# Designing a minibinder against a cyclase

The site on this cyclase poses a problem of mixed chemistry: aromatic and aliphatic side chains lie close to charged ones and to exposed backbone. A binder has to cover greasy surface without burying polar groups that lack partners. Every structure and outcome here was computed, with no measured affinity behind it.

Target sequence: MHSTLIVARMDPEASLDVARQFAAFDATEMPDRMGTRRRQLFAYRGLYFHLQDFDADNGGELIEEAKSDPRFVRISEDLKPFIQAYDPATWRSPADAMATRFYSWESST

Starting binder, 80 residues in four helices: SREESERVLRDIAEVSRRVLEAGAEGMSLEEIRRALAEEWAEVSGGGPPSFIAMFFFQRVESIETAEDLVRLLRRVVASQ

Predicted structure:
């Protein structure tokens, strides 16, 4: 299980619309195909946090399987009006949106 | 758009190919991640986040060994 955290900007009033887009997407087989096991979205003072837990390491096949799927394209377009770069002046790549994990602990019991 | 999504997928493949050609097999995990981000900036020209590109970089971040990341890049390029 591998977690990633995306940080971006989102108008707080958009949170329900964004949640609806992901709810529709997550109700399909797409999360299983992408290796997503858990998704949580948080809003705080104009910030958007997207926590995603991935299954085992086979992301290359998942990207290939998703590349032509209309649902994958559609959600990408539908989110654009709502999610903006945290700092557009420094944005160079999607890596700039990912938080650094500097500690991790998990219960074995 | 469908056209924009296909351009993003081509950009992902091109970035992956460039990093492999630069010698990714001899790089550390952090070096590969940095090279991917740098090549993305050059190939894509920037712009707002795309869900497809975000997903690719999430997978890059979730992979914990350089060998597995190289394997991902090779699969991405081979899918072209």
């Amino acid at each position: 299980m591998h977690s990633t955290l995306i940080v971006a900007r989102m108008d707080p009033e958009a949170s329900l619309d964004v949640a609806r887009q992901f709810a529709a997407f997550d109700a399909t087989e797409m999360p299983d195909r992408m290796g997503t096991r858990r998704r949580q979205l948080f809003a705080y003072r104009g910030l958007y946090f997207h926590l995603q837990d991935f299954d085992a390491d086979n992301g290359g096949e998942l990207i290939e399987e998703a590349k032509s799927d209309p649902r994958f394209v559609r959600i990408s377009e539908d989110l654009k009006p709502f999610i903006q770069a945290y700092d557009p002046a420094t944005w160079r790549s999607p890596a700039d949106a990912m938080a650094t994990r500097f500690y991790s602990w998990e219960s074995s019991t | 758009s469908r056209e924009e999504s296909e351009r993003v997928l081509r950009d992902i493949a091109e970035v992956s190919r460039r990093v492999l050609e630069a010698g990714a097999e001899g790089m550390s995990l952090e070096e590969i991640r940095r090279a991917l981000a740098e090549e993305w900036a050059e190939v894509s020209g920037g712009g707002p986040p795309s869900f497809i590109a975000m997903f690719f970089f999430q997978r890059v971040e979730s992979i914990e060994t350089a060998e597995d990341l190289v394997r991902l890049l090779r699969r991405v390029v081979a899918s072209q």

Swaps always refer to the binder, and target residues are labelled as such. Each variant was made from, and compared with, the best design so far.

## F55Y, Q58P and S62T

In helix 3, F55 lay against target M34, F54, L62, I63 and F72. Q58 hydrogen-bonded to target T4 and Q52, and S62 made a backbone hydrogen bond with target H2. The swaps were predicted to be tolerated, but were not kept. Y55 traded target L62 and I63 for a hydrogen bond to the target M34 backbone, while P58 and T62 only packed. New contacts may have offset lost ones.

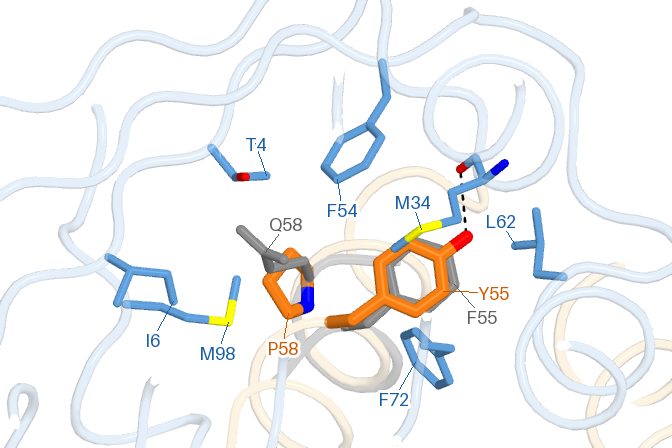
F55Y and Q58P near target T4, I6, M34 and F54, with old side chains gray, new ones orange and target residues blue. Dashes in these pictures mark polar contacts in a single prediction; some don't hold up in repeat predictions, and the text doesn't count them.

## S1F and V76H

The N-terminal S1 made a backbone hydrogen bond with target E77, and V76 in helix 4 grazed target G60. This variant scored below the starting design. F1 merely rested on target E77, H76 reached target I63, and binder L72 left target G59. Exchanging a hydrogen bond for a greasy ring beside a carboxylate may have contributed.

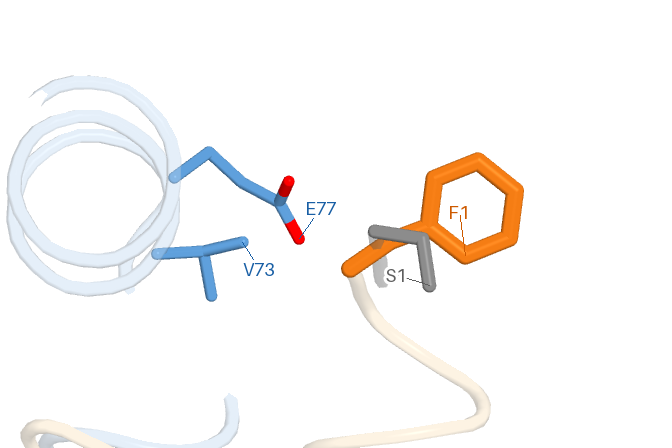
S1F beside target V73 and E77.

## I52H, F55Y and F56R

These helix 3 residues covered nonpolar surface: I52 met target F72, F56 met target I63, and F55 touched both. Replacing them was predicted to be severely damaging, and no reliable complex emerged. Since F55Y had been tolerated earlier, suspicion fell on the polar histidine and charged arginine facing hydrophobic partners.

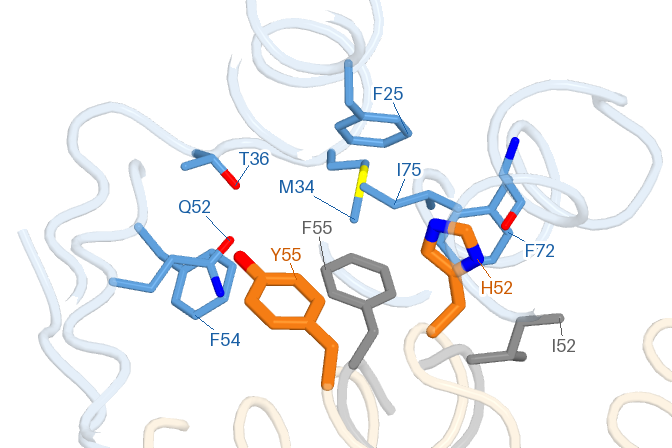
F55Y and I52H, laid onto the earlier design's pose, near target M34, F54 and F72.

## L9E, A41S and D68I

L9 in helix 1 leaned on target K67, A41 in helix 2 touched target R92, and D68 had no lasting contact. The variant was expected to be a far weaker binder. It could not be placed with confidence, so contacts offered no explanation.

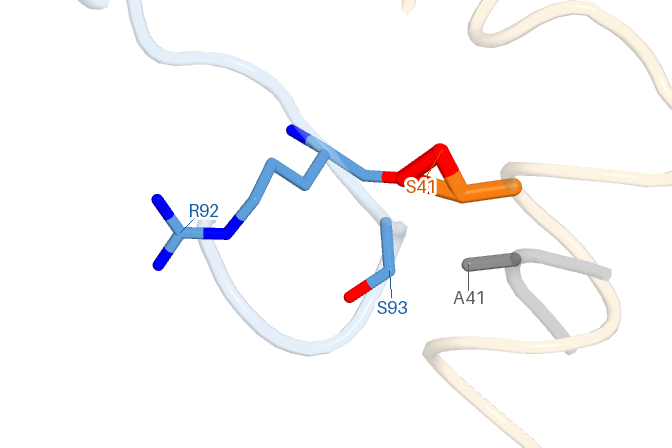
A41S beside target R92 and S93.

## W40F, R59A and V76I

W40 in helix 2 covered target S93 and P94, R59 lay along target F54 and G59, and V76 skimmed target G60. The changes were predicted to be harmless, though not adopted. F40 still met target P94, while A59 and I76 touched little or nothing, suggesting that the long arginine was dispensable.

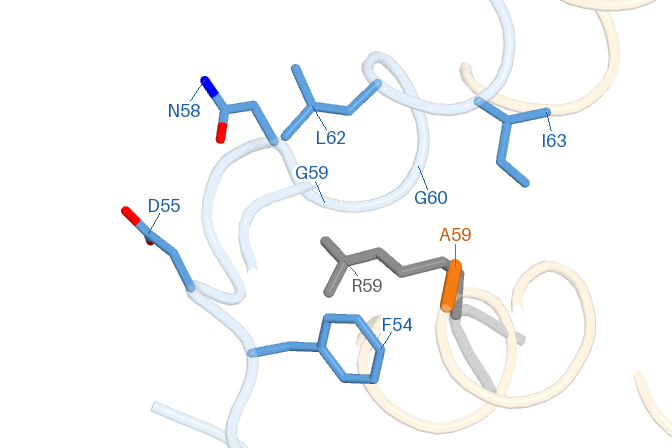
R59A near target F54, G59 and I63.

## V8E and S79N

V8 in helix 1 had no steady partner. S79, ending helix 4, touched target E64 and made a backbone hydrogen bond with target K67. The pair scored about level with the starting design, which stayed. E8 found no partner and N79 repeated the serine's contacts; a new salt bridge from binder R75 to target E61 brought no evident gain.

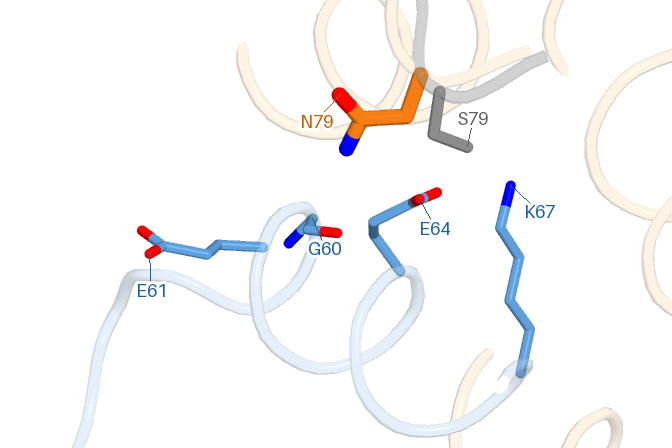
S79N near target E64 and K67.

## S1T, A37V and W40Q

S1 bonded to target E77, A37 in helix 2 brushed target S93 and A95, and W40 covered target S93 and P94. These swaps were expected to reduce affinity, and the binding pose became uncertain. Losing an aromatic face against the proline was one possible cause, since phenylalanine had served there.

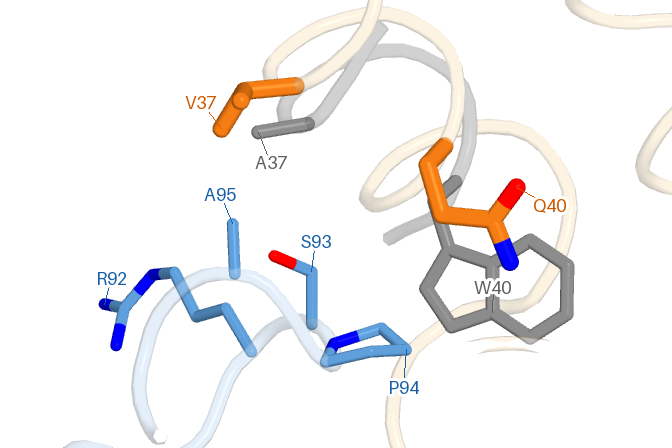
W40Q and A37V near target R92, S93, P94 and A95.

## L9Y, G47Y and L72T

L9 touched target K67, the loop residue G47 made a backbone hydrogen bond with target W91, and L72 in helix 4 met target G59. Predicted affinity hardly moved, and nothing was carried forward. Y9 added hydrogen bonds to the backbone of target A66 and K67, and T72 shifted to target G60. Y47 kept its bond, probably because that needed no particular side chain.

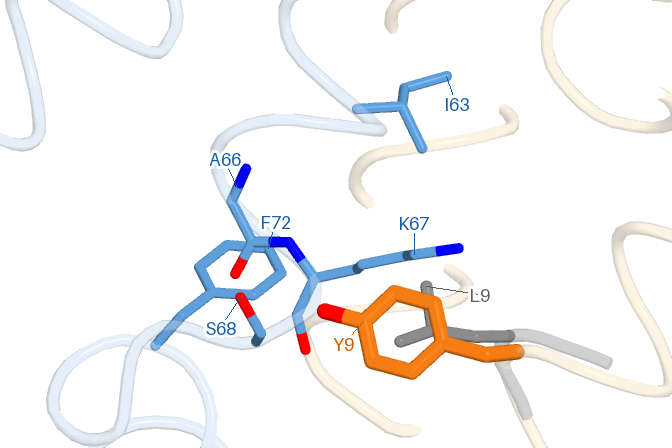
L9Y near target A66, K67 and S68.

## F55M and S62F

F55 filled the patch around target M34, F54 and F72, and S62 bonded to target H2. Both swaps together were predicted to be tolerated, leaving the starting design in place. M55 retained only target M34 and F72, while F62 packed against target H2 and F54. The new ring may have compensated for the missing one.

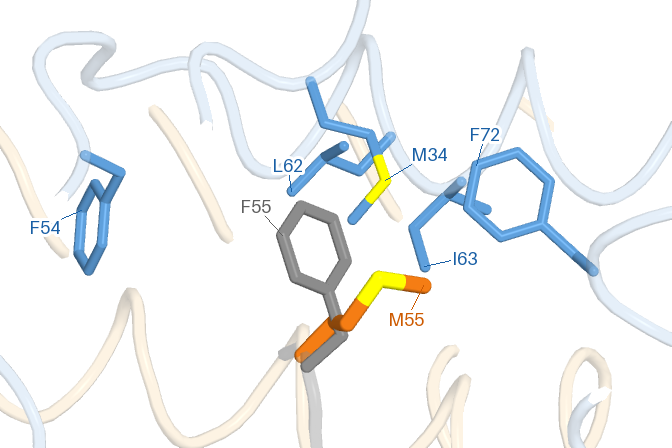
F55M among target M34, F54, L62, I63 and F72.

## F51T, R59Y and D68Y

F51 in helix 3 nestled among target F22, M34, F72, I75 and S76. R59 touched target F54 and G59, while D68 had no regular partner. The combination was predicted to be very harmful and gave no dependable pose. A small, polar threonine would plausibly leave the hydrophobic pocket unfilled, although the tyrosines could share the blame.

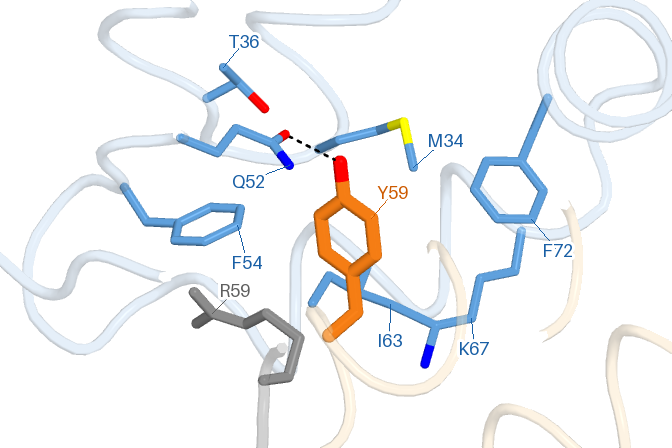
R59Y near target M34, F54 and I63.

## A41E and P49F

A41 touched target R92, and P49, in the loop before helix 3, touched only target W91. This pair was predicted to be advantageous and became the best design so far. F49 spread across target A8, I83, Q84, A85 and W91, and binder S5 and G46 gained hydrogen bonds. E41 packed on target R92 without a salt bridge. The larger buried surface at position 49 seemed the likelier cause, though neither swap was tested alone.

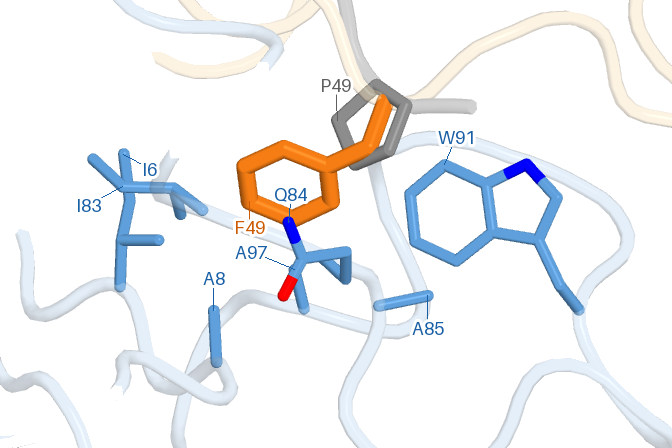
P49F among target A8, I83, Q84, A85 and W91.

## I52E, M54Y and L72V

I52 now touched target F72 and S76, M54 in helix 3 met target I6, P94 and A97, and L72 met target G60 and I63. The variant scored below the best design so far. Y54 added target W91, but E52 moved to target I63, V72 moved to target L62, and binder F49 lost target A8 and Q84. A charge against nonpolar surface may have unsettled the fit.

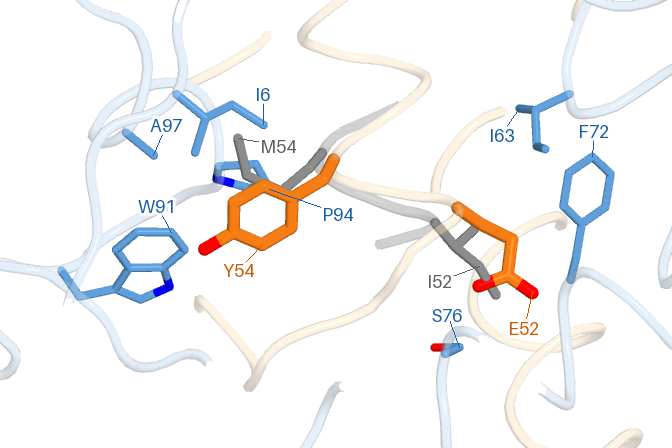
M54Y and I52E near target I6, I63, F72, W91 and P94.

## F51L, F57L and R59K

F51 occupied its pocket, now including target F25 and L79. F57 in helix 3 covered target P94 and A95, and R59 touched target F54 and bonded to the target D55 backbone. The swaps were expected to reduce affinity sharply. L57 kept its partners and K59 moved to target I63, but L51 held only target S76 and L79. The largely vacated pocket probably mattered, though leucine alone may not have caused it.

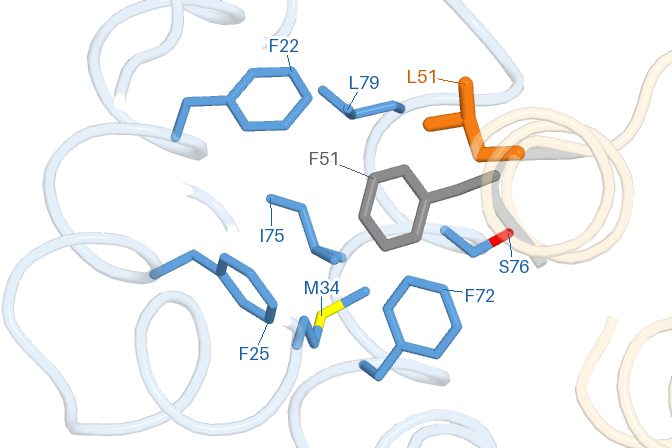
F51L near target F22, F25, F72, S76 and L79.

## W40F, F49P and F55A

W40 covered target P94, F49 spanned target A8, I83 and W91, and F55 lay on the patch around target M34. A much weaker binder was predicted, with no trustworthy pose. W40F had been tolerated before, so the likelier culprits were undoing P49F and stripping position 55 to a methyl group.

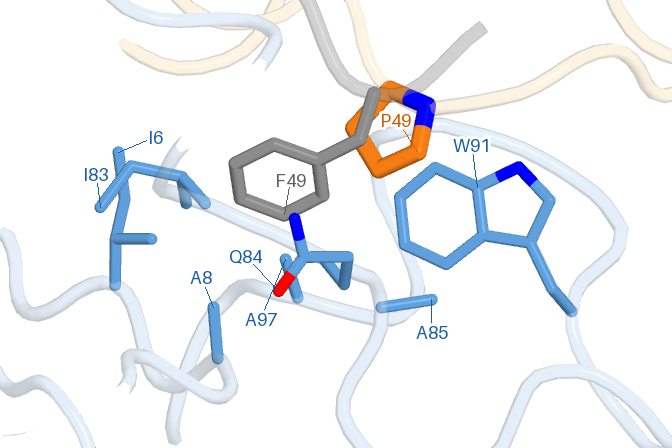
F49P near target A8, I83, Q84 and W91.

## A53W, F55M and S79Q

A53 in helix 3 only grazed target P94, F55 sat in its hydrophobic patch, and S79 touched target E64 and bonded to target K67. This variant scored far below the best design so far. W53 pressed on target P94, Q79 lost the bond, and binder F51 left target M34. M55 made the same contacts as when it was tolerated, so crowding by the tryptophan was a plausible, unproven cause.

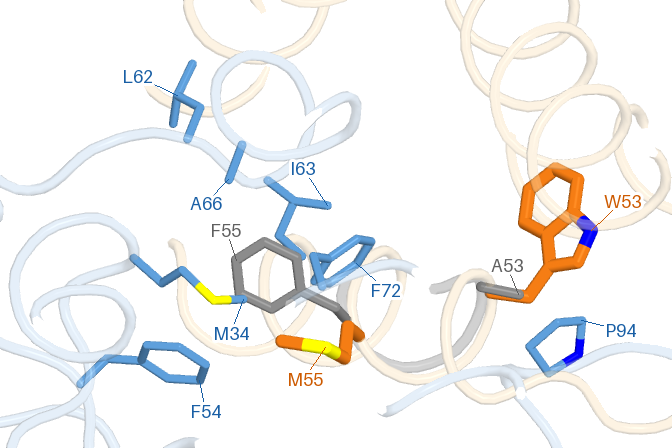
F55M and A53W near target M34, F72 and P94.

## F49Y and F51L

F49 covered the patch around target I83 and W91, and F51 the pocket around target F22 and F72. These swaps were predicted to be harmless, but were not retained. Y49 gained target I6 while losing target A85 and W91. This time L51 kept target F22, F72, I75, S76 and L79, suggesting that leucine could suffice when it stayed seated.

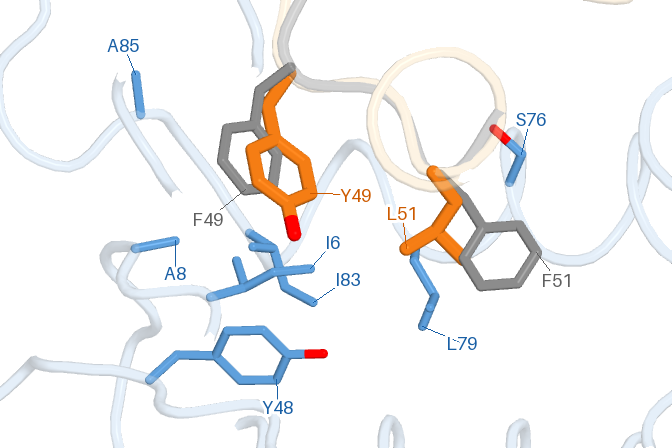
F51L and F49Y near target I6, A8, S76, L79 and I83.

## E4P and F57Y

E4 in helix 1 formed a salt bridge with target K80, and F57 covered target P94 and A95. Little change in affinity was expected, and the best design so far stood. P4 rested on target E77, and Y57 kept target P94. New hydrogen bonds from binder S5 and S50 may have offset the lost salt bridge.

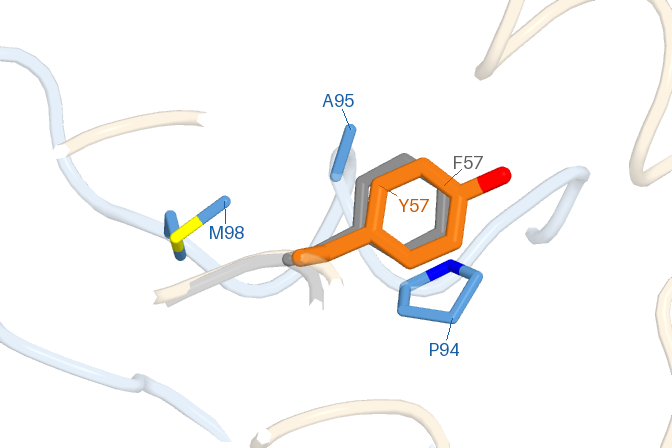
F57Y beside target P94, A95 and M98.

## V8E, L72F and S79N

V8 still lacked a partner, L72 lay on target G60 and I63, and S79 met target E64 and K67. The swaps were predicted to be helpful and were kept. E8 formed a salt bridge with target K80, binder F72 extended over target G59, and N79 added a hydrogen bond to target E64. Glycines leave a flat surface that could suit a ring. V8E and S79N had been neutral earlier, pointing toward L72F, but both made new bonds here, so credit remained uncertain.

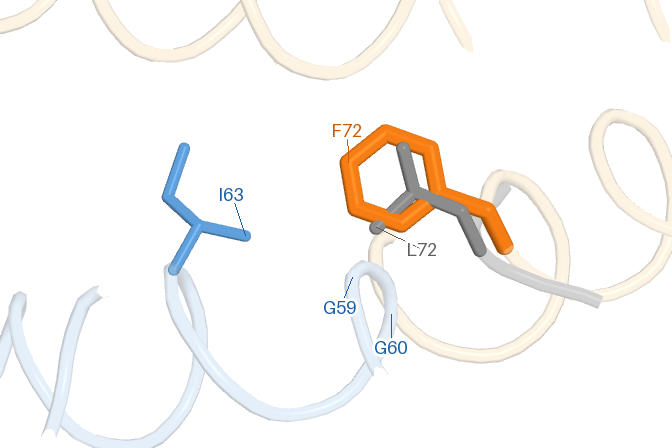
L72F beside target G59, G60 and I63.

## The resulting design

The best design overall carried V8E, A41E, P49F, L72F and S79N. It scored far above the start, with a confidently predicted interface.

Final sequence: SREESERELRDIAEVSRRVLEAGAEGMSLEEIRRALAEEWEEVSGGGPFSFIAMFFFQRVESIETAEDLVRFLRRVVANQ

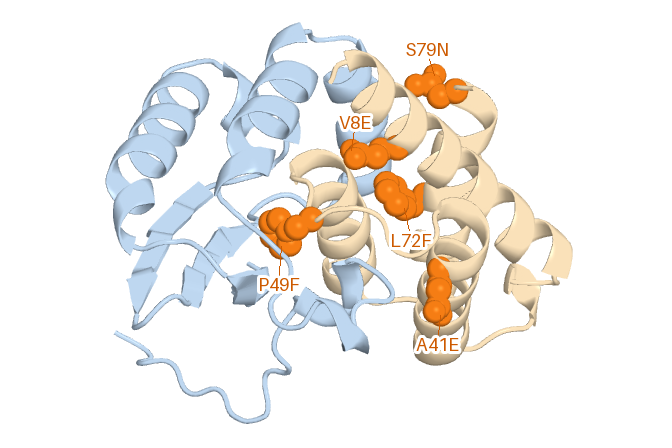
The whole final complex, with the target pale blue, the binder pale orange and side chains that differ from the start as orange spheres.

## What this target wants

The predictions favored a hydrophobic helix 3 at the center. Binder positions 51 and 55 suited large, mostly nonpolar side chains facing target F22, M34 and F72, with nonpolar neighbors at 52 and 56. Around them, the models favored rings at 49 against target I83 and W91, at 40 and 57 against target P94, and at 72 over target G59 and G60. Polar partners fitted the rim, with glutamate at 8 facing target K80 and asparagine at 79 facing target E64.

Variants with small residues at 51 or 55, polar or charged ones at 52 or 56, or bulk at 53 were predicted to bind less well. Those swaps always came with others, so each is best treated as a risk to avoid, with its individual cost unknown.